# Side-chain changes in a minibinder against a MobA-like protein

The target was a MobA-like NTP transferase domain-containing protein from Actinomycetota, possibly a single domain of it.

Target sequence: MTAVGVVLAAGSGSRFGAAKALVELDGERLVDRAVRVLRQGGCADVLVVAGAVPVRDVDALVVTNVDWPTGMASSLRVGLQSAQRLGDWPRAVLLLVDTPWIGAAAVRRLLEAPAGPAVQASYDGTPAHPVLLARAVWADVIAAASGDQGARVWLRQHPDDVTLVDCTGTGHPRDVDTPADLPPSRP

The starting design was a helical minibinder of 66 residues.

Starting sequence: DRRLKRAANILFYLRRELRKYPPSDPLARLIRRAIELAQRFLNGDDDLFEQVRRDFEEFERRARRR

Co-folded model of the target and the binder:
């Protein structure tokens, strides 16, 4: 069963001082890293939701969220509504640019899990990204999202519809919030 | 909306085709141009659909000659 990858990349990175999508880790932009992880995990097609800055030369279809200042909920809405309008994918896998240490094996485990409304990665028992959503719940997930809160609102309201998949050891859900969260360049 | 789905299908098809060519290949340059036009159309430049279609058809013609 196919899935579209959806990268949420619209934020300005105000605490970081630059748009995080274009920030580099090991010579790779965070947006390119997220796209690569989704593709290597099994999402052949990827949408990138951009906002604060243009995202050029990424191996994905880029859609622009003009409402990005209102928060994560608007970006999630644009991403899933674009997936609804642009293709017939039965599932979507969500990833953020902010969590660059999430690995392709986590995406693969979600895609291989038993079918259901939602599949969410856990790391040492703590739920995090990636999140897989069946198409049937996209409208409800959009409706529940608010402000800076994305899919987690619906996931927390519907625990019986969420399969947790252990992704411990595949990577780490640590986010990047300030430049100090990135390792220094090597000589 | 049929034009939107068509342009998206063209874009994803061309993304897959682009991976088959070295960056310097003249076909890769044509593919990248068509992708850029499709991106602009999908983001609201409503006048670009015919240009997307023409560039896609030109790519198909040239690829067949290889």
């Amino acid at each position: 069963m196919t899935a579209v990858g959806v990268v949420l990349a619209a934020g300005s990175g105000s605490r970081f001082g630059a748009a995080k999508a274009l920030v580099e880790l090991d010579g790779e932009r965070l947006v390119d890293r997220a796209v690569r992880v989704l593709r290597q995990g099994g999402c052949a097609d990827v949408l990138v939701v951009a906002g604060a800055v243009p995202v050029r030369d990424v191996d994905a279809l880029v859609v622009t969220n003009v409402d990005w200042p209102t928060g994560m909920a608007s970006s999630l809405r644009v991403g899933l509504q674009s997936a609804q309008r642009l293709g017939d994918w039965p599932r979507a896998v969500l990833l953020l640019v902010d969590t660059p240490w999430i690995g392709a094996a986590a995406v693969r485990r979600l895609l291989e899990a038993p079918a259901g409304p939602a599949v969410q990665a856990s790391y040492d028992g703590t739920p995090a990204h990636p999140v897989l959503l069946a198409r049937a719940v996209w409208a409800d997930v959009i409706a529940a999202a608010s402000g800076d809160q994305g899919a987690r609102v619906w996931l927390r309201q519907h625990p019986d519809d969420v399969t947790l998949v252990d992704c411990t050891g595949t990577g780490h859900p640590r986010d990047v919030d300030t430049p100090a969260d990135l390792p220094p360049s090597r000589p | 909306d049929r034009r939107l789905k068509r342009a998206a299908n063209i874009l994803f098809y061309l993304r897959r085709e682009l991976r088959k060519y070295p960056p310097s290949d003249p076909l890769a340059r044509l593919i990248r141009r068509a992708i850029e036009l499709a991106q602009r159309f999908l983001n609201g430049d409503d006048d670009l659909f015919e240009q997307v279609r023409r560039d896609f058809e030109e790519f198909e013609r040239r690829a067949r000659r290889r």

The target's site combined strand residues D45–L47, L61 and V62, the V58–A60 loop, helical R39, and a helix end and loop spanning R85–W89. The binder met it with its first two helices.

All structures and binding effects here were computed, and would need experiments to confirm them. Each variant was made from, and compared with, the template, meaning the best design so far.

## Q39K/L42S

Q39K/L42S came out far behind in the prediction, with no reliable pose. Both original residues, on the binder's second helix, had packed against target L61, and Q39 had also hydrogen-bonded to the backbone of target V62. A small, polar serine probably covered the leucine poorly, though lysine may have shared the blame.

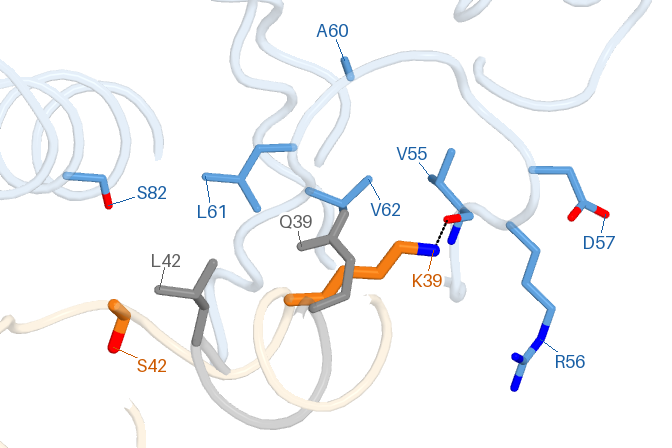
Q39K/L42S near target A60, L61 and V62, with old side chains gray, new ones orange and target residues blue. Each close-up shows one of several predicted models, with close polar atoms joined by dashes; the text follows the consensus of the predictions, so the two can differ.

## F12W/R16H

F12W/R16H was greatly inferior by the score and could not be placed with confidence. On the first helix, binder F12 had rested against target D45, V46, L61 and W89, while binder R16 had formed a salt bridge with D45. Tryptophan may have been too bulky, and histidine, shorter and mostly neutral, was an unlikely substitute in that bridge.

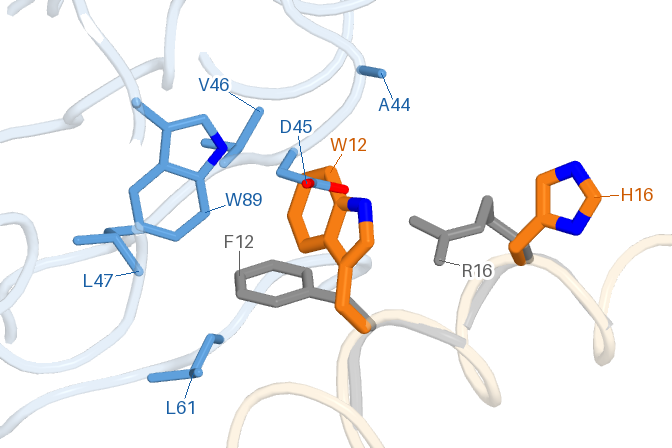
F12W/R16H laid onto the template's pose, with target D45, V46, L61 and W89.

## D1A/F12V

With D1A/F12V, the modelled interface deteriorated sharply and the pose became uncertain. The binder's terminal D1 had only grazed target R85. The likelier cause was valine, too short to span the largely hydrophobic patch beneath binder F12.

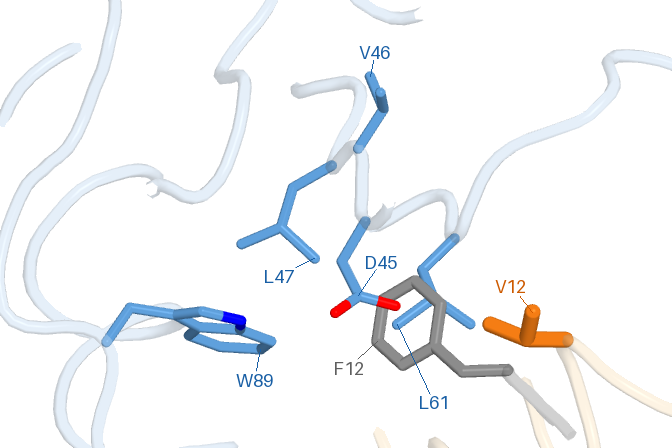
F12V beside target V46, L47, L61 and W89.

## N9Y

N9Y came out ahead in the prediction and became the template. Neither asparagine nor tyrosine at this first-helix position touched the target steadily, and binder N43 lost its hydrogen bond to the backbone of target V62. The contacts did not explain the gain.

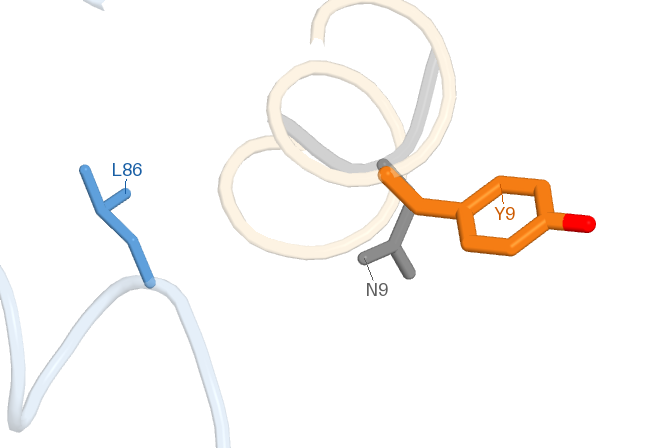
N9Y with target L86.

## R15I/L42W

R15I/L42W was far inferior by the score. Binder R15 had hydrogen-bonded to the backbone of target V58 and A60. Isoleucine packed against target D59, A60 and L61, but its side chain could donate no hydrogen bond. At binder position 42, tryptophan gave up leucine's packing on target L61 and merely brushed V63, while binder F12 lost contact with target V46. Any of these losses could have mattered.

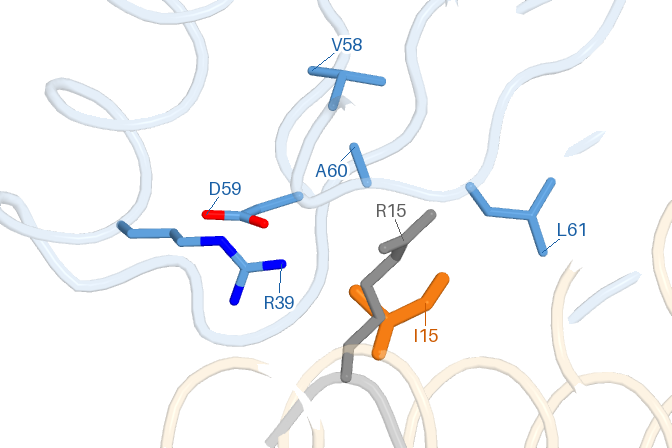
R15I beside target R39 and V58–L61.

## A8W/F12D/R15W

A8W/F12D/R15W fell far behind in the prediction, leaving no trustworthy pose. Binder A8 had sat against target L86, where tryptophan may not have fitted. Aspartate replaced the ring of binder F12, which in this template also reached target L47, with a negative charge near target D45. The other tryptophan removed the arginine that had bonded to the target's loop.

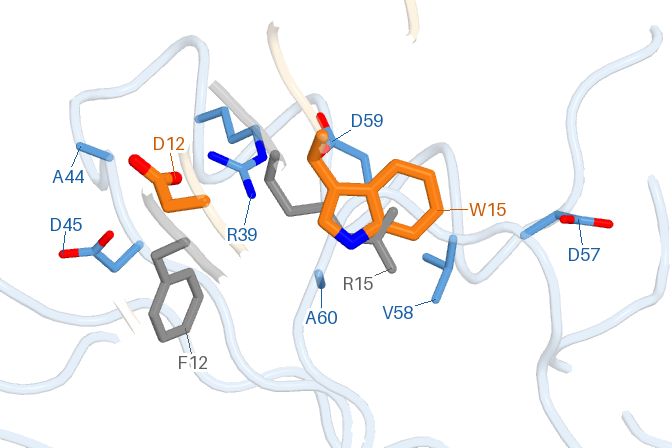
R15W and F12D with target R39, D45 and V58–A60.

## L4F/A8K/F12V

The modelled interface deteriorated badly with L4F/A8K/F12V, and no dependable pose emerged. Binder L4 had only skimmed target L86, whereas A8 had packed against it. A long, charged lysine plausibly suited that nonpolar contact poorly, and valine again removed the binder's ring at position 12.

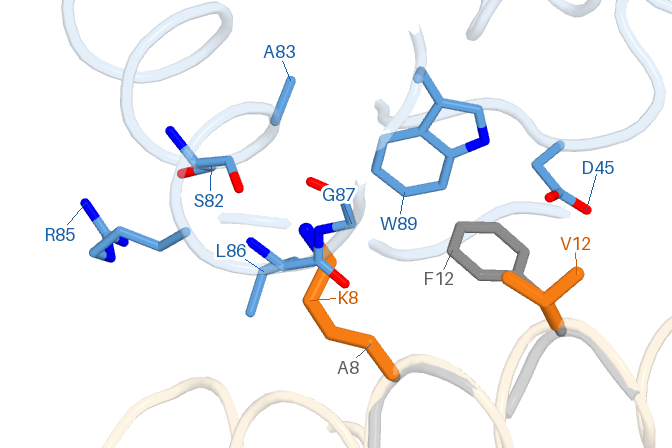
F12V and A8K laid onto the template's pose, with target D45, L86 and W89.

## L11I/F12N/L42S

L11I/F12N/L42S was much inferior by the score, and its placement was unresolved. All three original binder residues had packed on target L61. Isoleucine kept the hydrophobic character, but asparagine and serine probably stripped away much of the nonpolar cover.

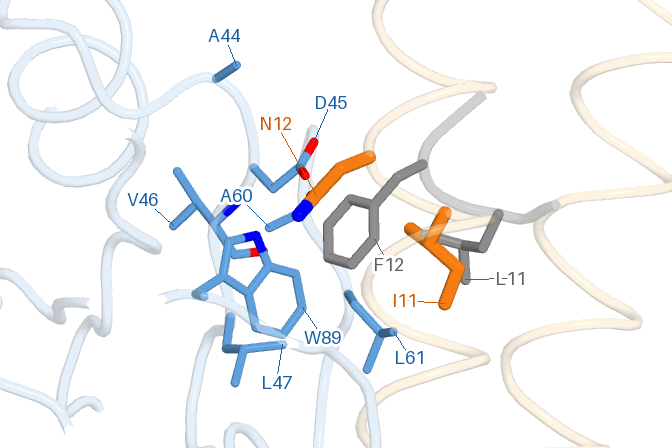
F12N and L11I laid onto the template's pose, with target V46, L47, A60 and L61.

## F12Y

F12Y alone came out far behind in the prediction, without a credible pose. Tyrosine added only a hydroxyl to the binder ring that had lain against target D45, V46, L47, L61 and W89. This suggested a snug patch with no room, or no hydrogen-bonding partner, for that polar atom.

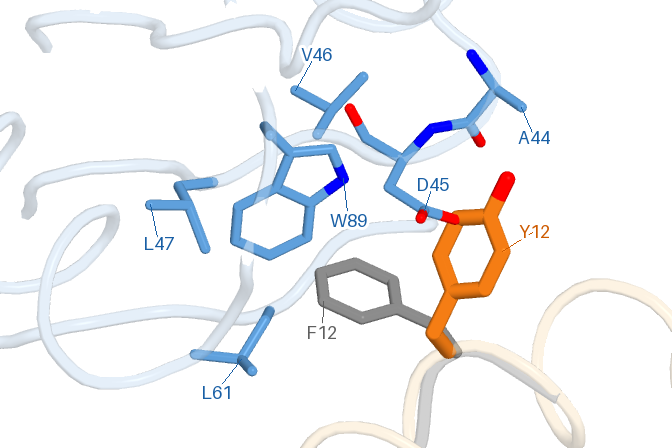
F12Y laid onto the template's pose, with target D45–L47, L61 and W89.

## A8S/F12Q/R15K

A8S/F12Q/R15K was also far inferior by the score and had no reliable placement. Serine and glutamine made the binder more polar where it had met target L86 and the patch around L61. Lysine kept the charge of binder R15 but lacked the branched tip that had bonded to the target's backbone. Losing F12 could have sufficed.

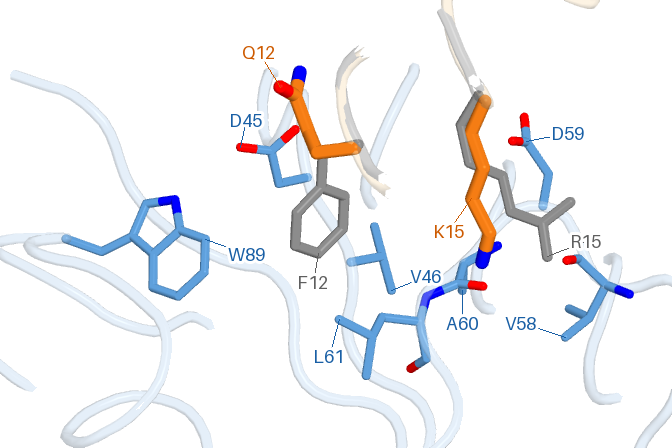
F12Q and R15K laid onto the template's pose, with target V46, V58–L61 and W89.

## K5I/R15N/Q39I

Under K5I/R15N/Q39I, the modelled interface deteriorated greatly and the pose was in doubt. Binder K5 had packed on target R85 and L86 and formed a salt bridge with D88. Isoleucines could replace neither that bridge nor the hydrogen bond from binder Q39 to target V62. Asparagine shortened the binder's reach toward the V58–A60 loop, but its own effect could not be separated.

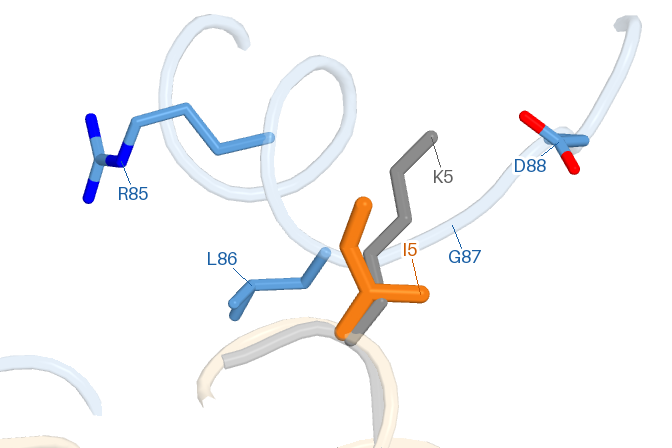
K5I laid onto the template's pose, with target R85–D88.

## R19V

R19V came out behind in the prediction. On the first helix, binder R19 had formed a salt bridge with target D59 and packed against target R39, despite their like charges. Valine made no lasting contact. Binder R15 took up a bridge to D59, perhaps cushioning the loss, but the long arginine at position 19 apparently gave more than its repulsion cost.

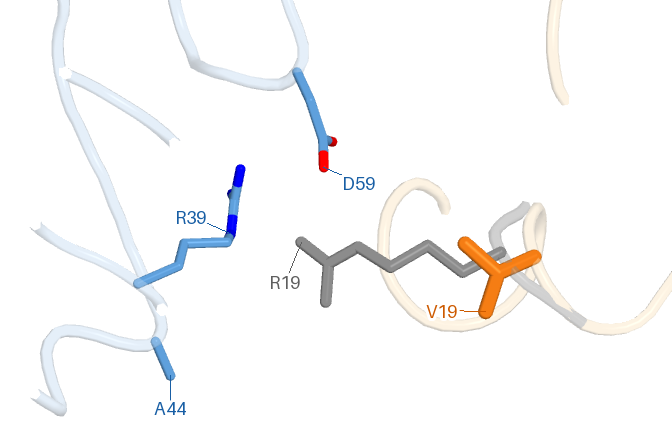
R19V with target R39, A44 and D59.

## L11Y

L11Y was superior by the score and joined N9Y in the template. Leucine had simply packed on target L61. Tyrosine packed on both A60 and L61 and hydrogen-bonded to their backbone, so its ring and hydroxyl both seemed useful here.

Nearby, binder R15 traded its bond to target A60 for a salt bridge with D59. Binder N43 regained its bond to target V62, while binder R19 stopped packing on target R39.

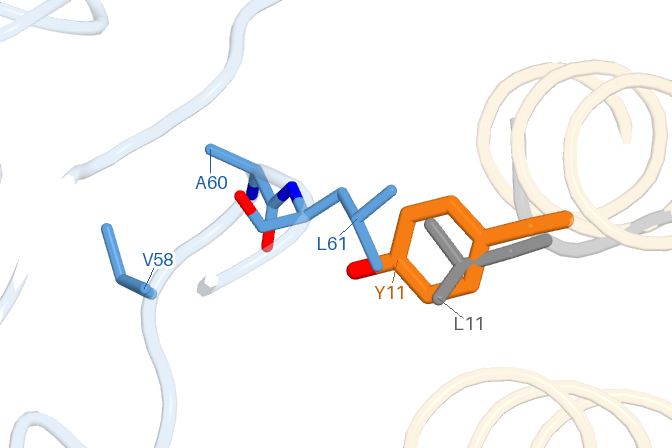
L11Y beside target V58, A60 and L61.

## F12Y/Q39L/N43T

F12Y/Q39L/N43T dropped far behind in the prediction and yielded no convincing pose. Binder Q39 and N43 had both hydrogen-bonded to the backbone of target V62, which leucine's side chain could not do and threonine might not reach. F12Y had already been costly alone, so their share remained unknown.

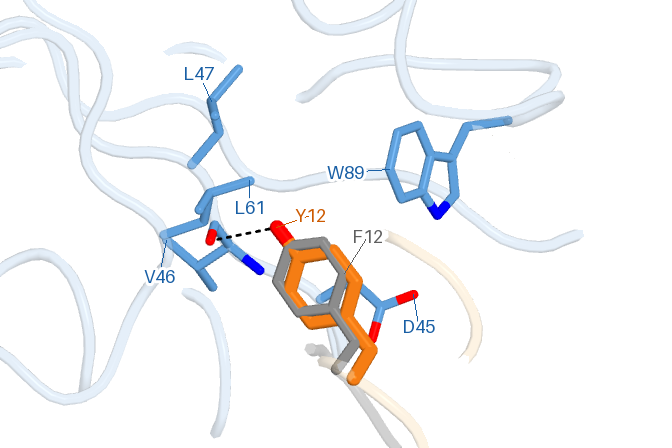
F12Y with target D45–L47, L61 and W89.

## L4E/N43D

The modelled interface improved with L4E/N43D, and both changes were carried forward. Binder L4 had made only glancing contact with target R85 and L86, whereas glutamate formed a salt bridge with R85. Aspartate at binder position 43 lost the hydrogen bond to target V62 and hardly touched it.

Binder K5 shifted its packing from target R85 and L86 to G87, and binder R19 again packed on target R39. The new bridge was a plausible source of the gain, though neither change was tried alone.

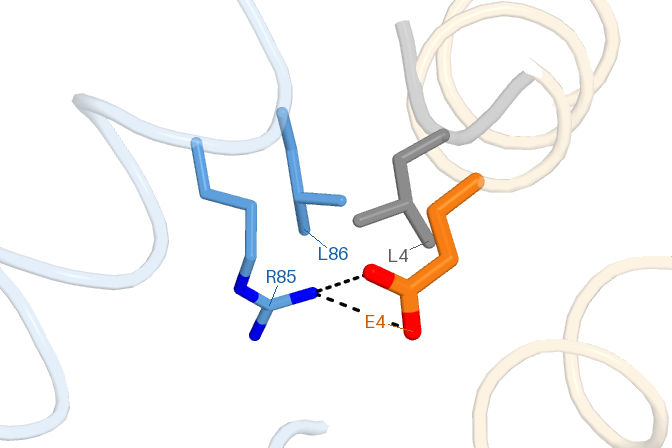
L4E beside target R85 and L86.

## K5R/R15N/L42F

K5R/R15N/L42F came out ahead in the prediction and became the template. Arginine at binder position 5 kept the bridge to target D88 and the packing on G87, and also reached L86. Asparagine gave up binder R15's bond to target V58 and bridge to D59, instead hydrogen-bonding to target R39 and D59. Phenylalanine at binder position 42 kept target L61 and added L86, while binder R19 lost its packing on target R39.

Wider cover of the target's leucines may have helped, but no single change could be credited. R15N had also appeared in K5I/R15N/Q39I, which suggested that its companions or the earlier template accounted for that loss.

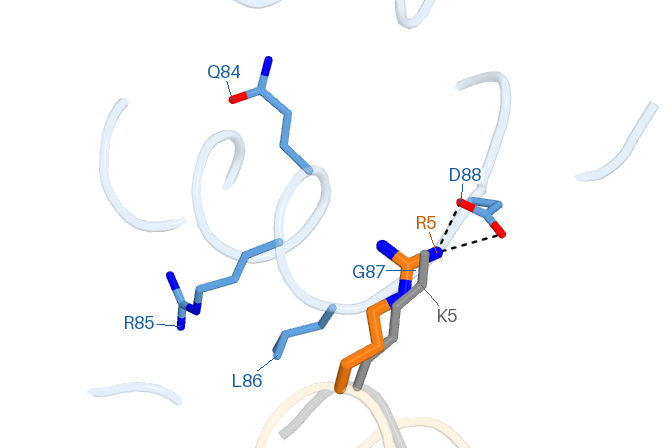
K5R with target Q84–D88.

## F12K/R19Q

F12K/R19Q was heavily inferior by the score, with no settled pose. Lysine put a charge where binder F12 had covered the target's hydrophobic patch, and neutral glutamine could not keep binder R19's salt bridge with target D59. Both changes removed side chains whose single replacement had already hurt.

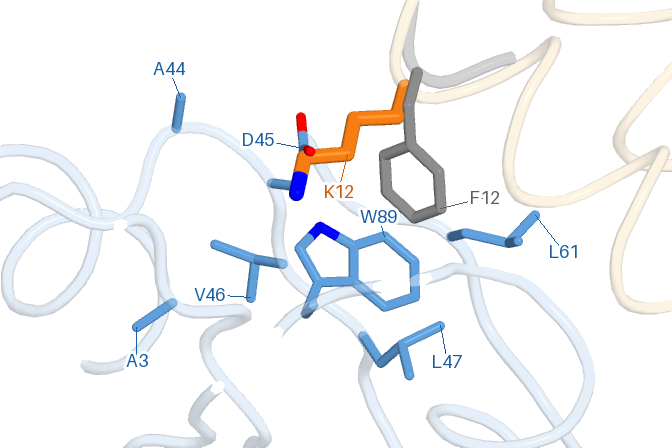
F12K laid onto the template's pose, with target D45–L47, L61 and W89.

## E36D/D46E/F49K

E36D/D46E/F49K came out far behind in the prediction. These positions, on the binder's second and third helices, had no steady target contact before or after, so the contacts offered no explanation. Replacing hydrophobic F49 with lysine might have disturbed the binder's own fold.

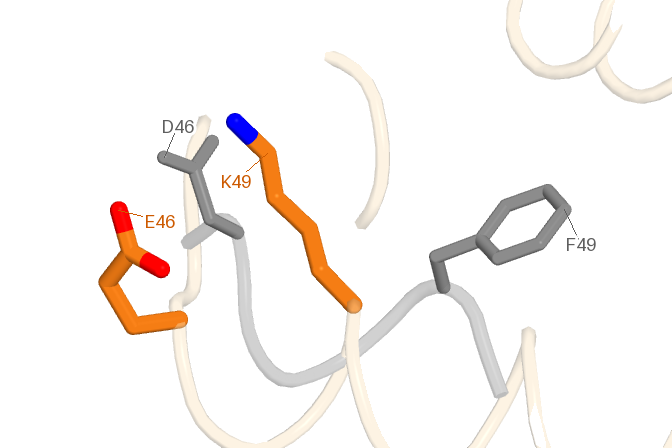
D46E and F49K, with the old binder laid onto the new pose and no target residue close enough to draw.

## The resulting design

The best design carried L4E/K5R/N9Y/L11Y/R15N/L42F/N43D. It was far superior to the start by the score, and its interface was predicted with confidence.

Final sequence: DRRERRAAYIYFYLNRELRKYPPSDPLARLIRRAIELAQRFFDGDDDLFEQVRRDFEEFERRARRR

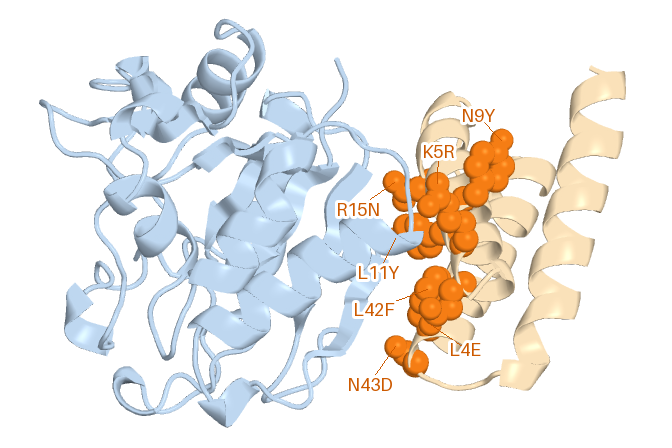
The final complex, with the target pale blue, the binder pale orange and side chains that differ from the start as orange spheres.

## What the predictions favored

The predictions favored a hydrophobic center built on binder F12, against target V46, L47, L61 and W89. Every variant replacing it fell far behind, although only tyrosine was tried alone. Beside it, binder Y11 suited target A60 and L61 by combining packing with backbone hydrogen bonds. The best design also covered target L86 with a small residue at binder position 8, and both L61 and L86 with phenylalanine at 42. Tyrosine at binder position 9 was favored for reasons the contacts left unclear.

Around that center, the favored design matched charges: binder E4 with target R85, R5 with D88, R16 with D45, and R19 with D59. Binder N15 hydrogen-bonded to target R39 and D59, and binder Q39 to the backbone of target V62. Of these polar positions, only 19 was tested in isolation.

The predictions argued most clearly against replacing binder F12 or shortening R19 to valine. More tentatively, they disfavored serine or tryptophan at binder position 42, bulky or polar residues at 8, giving up Q39, and assuming that positions away from the target were free to change.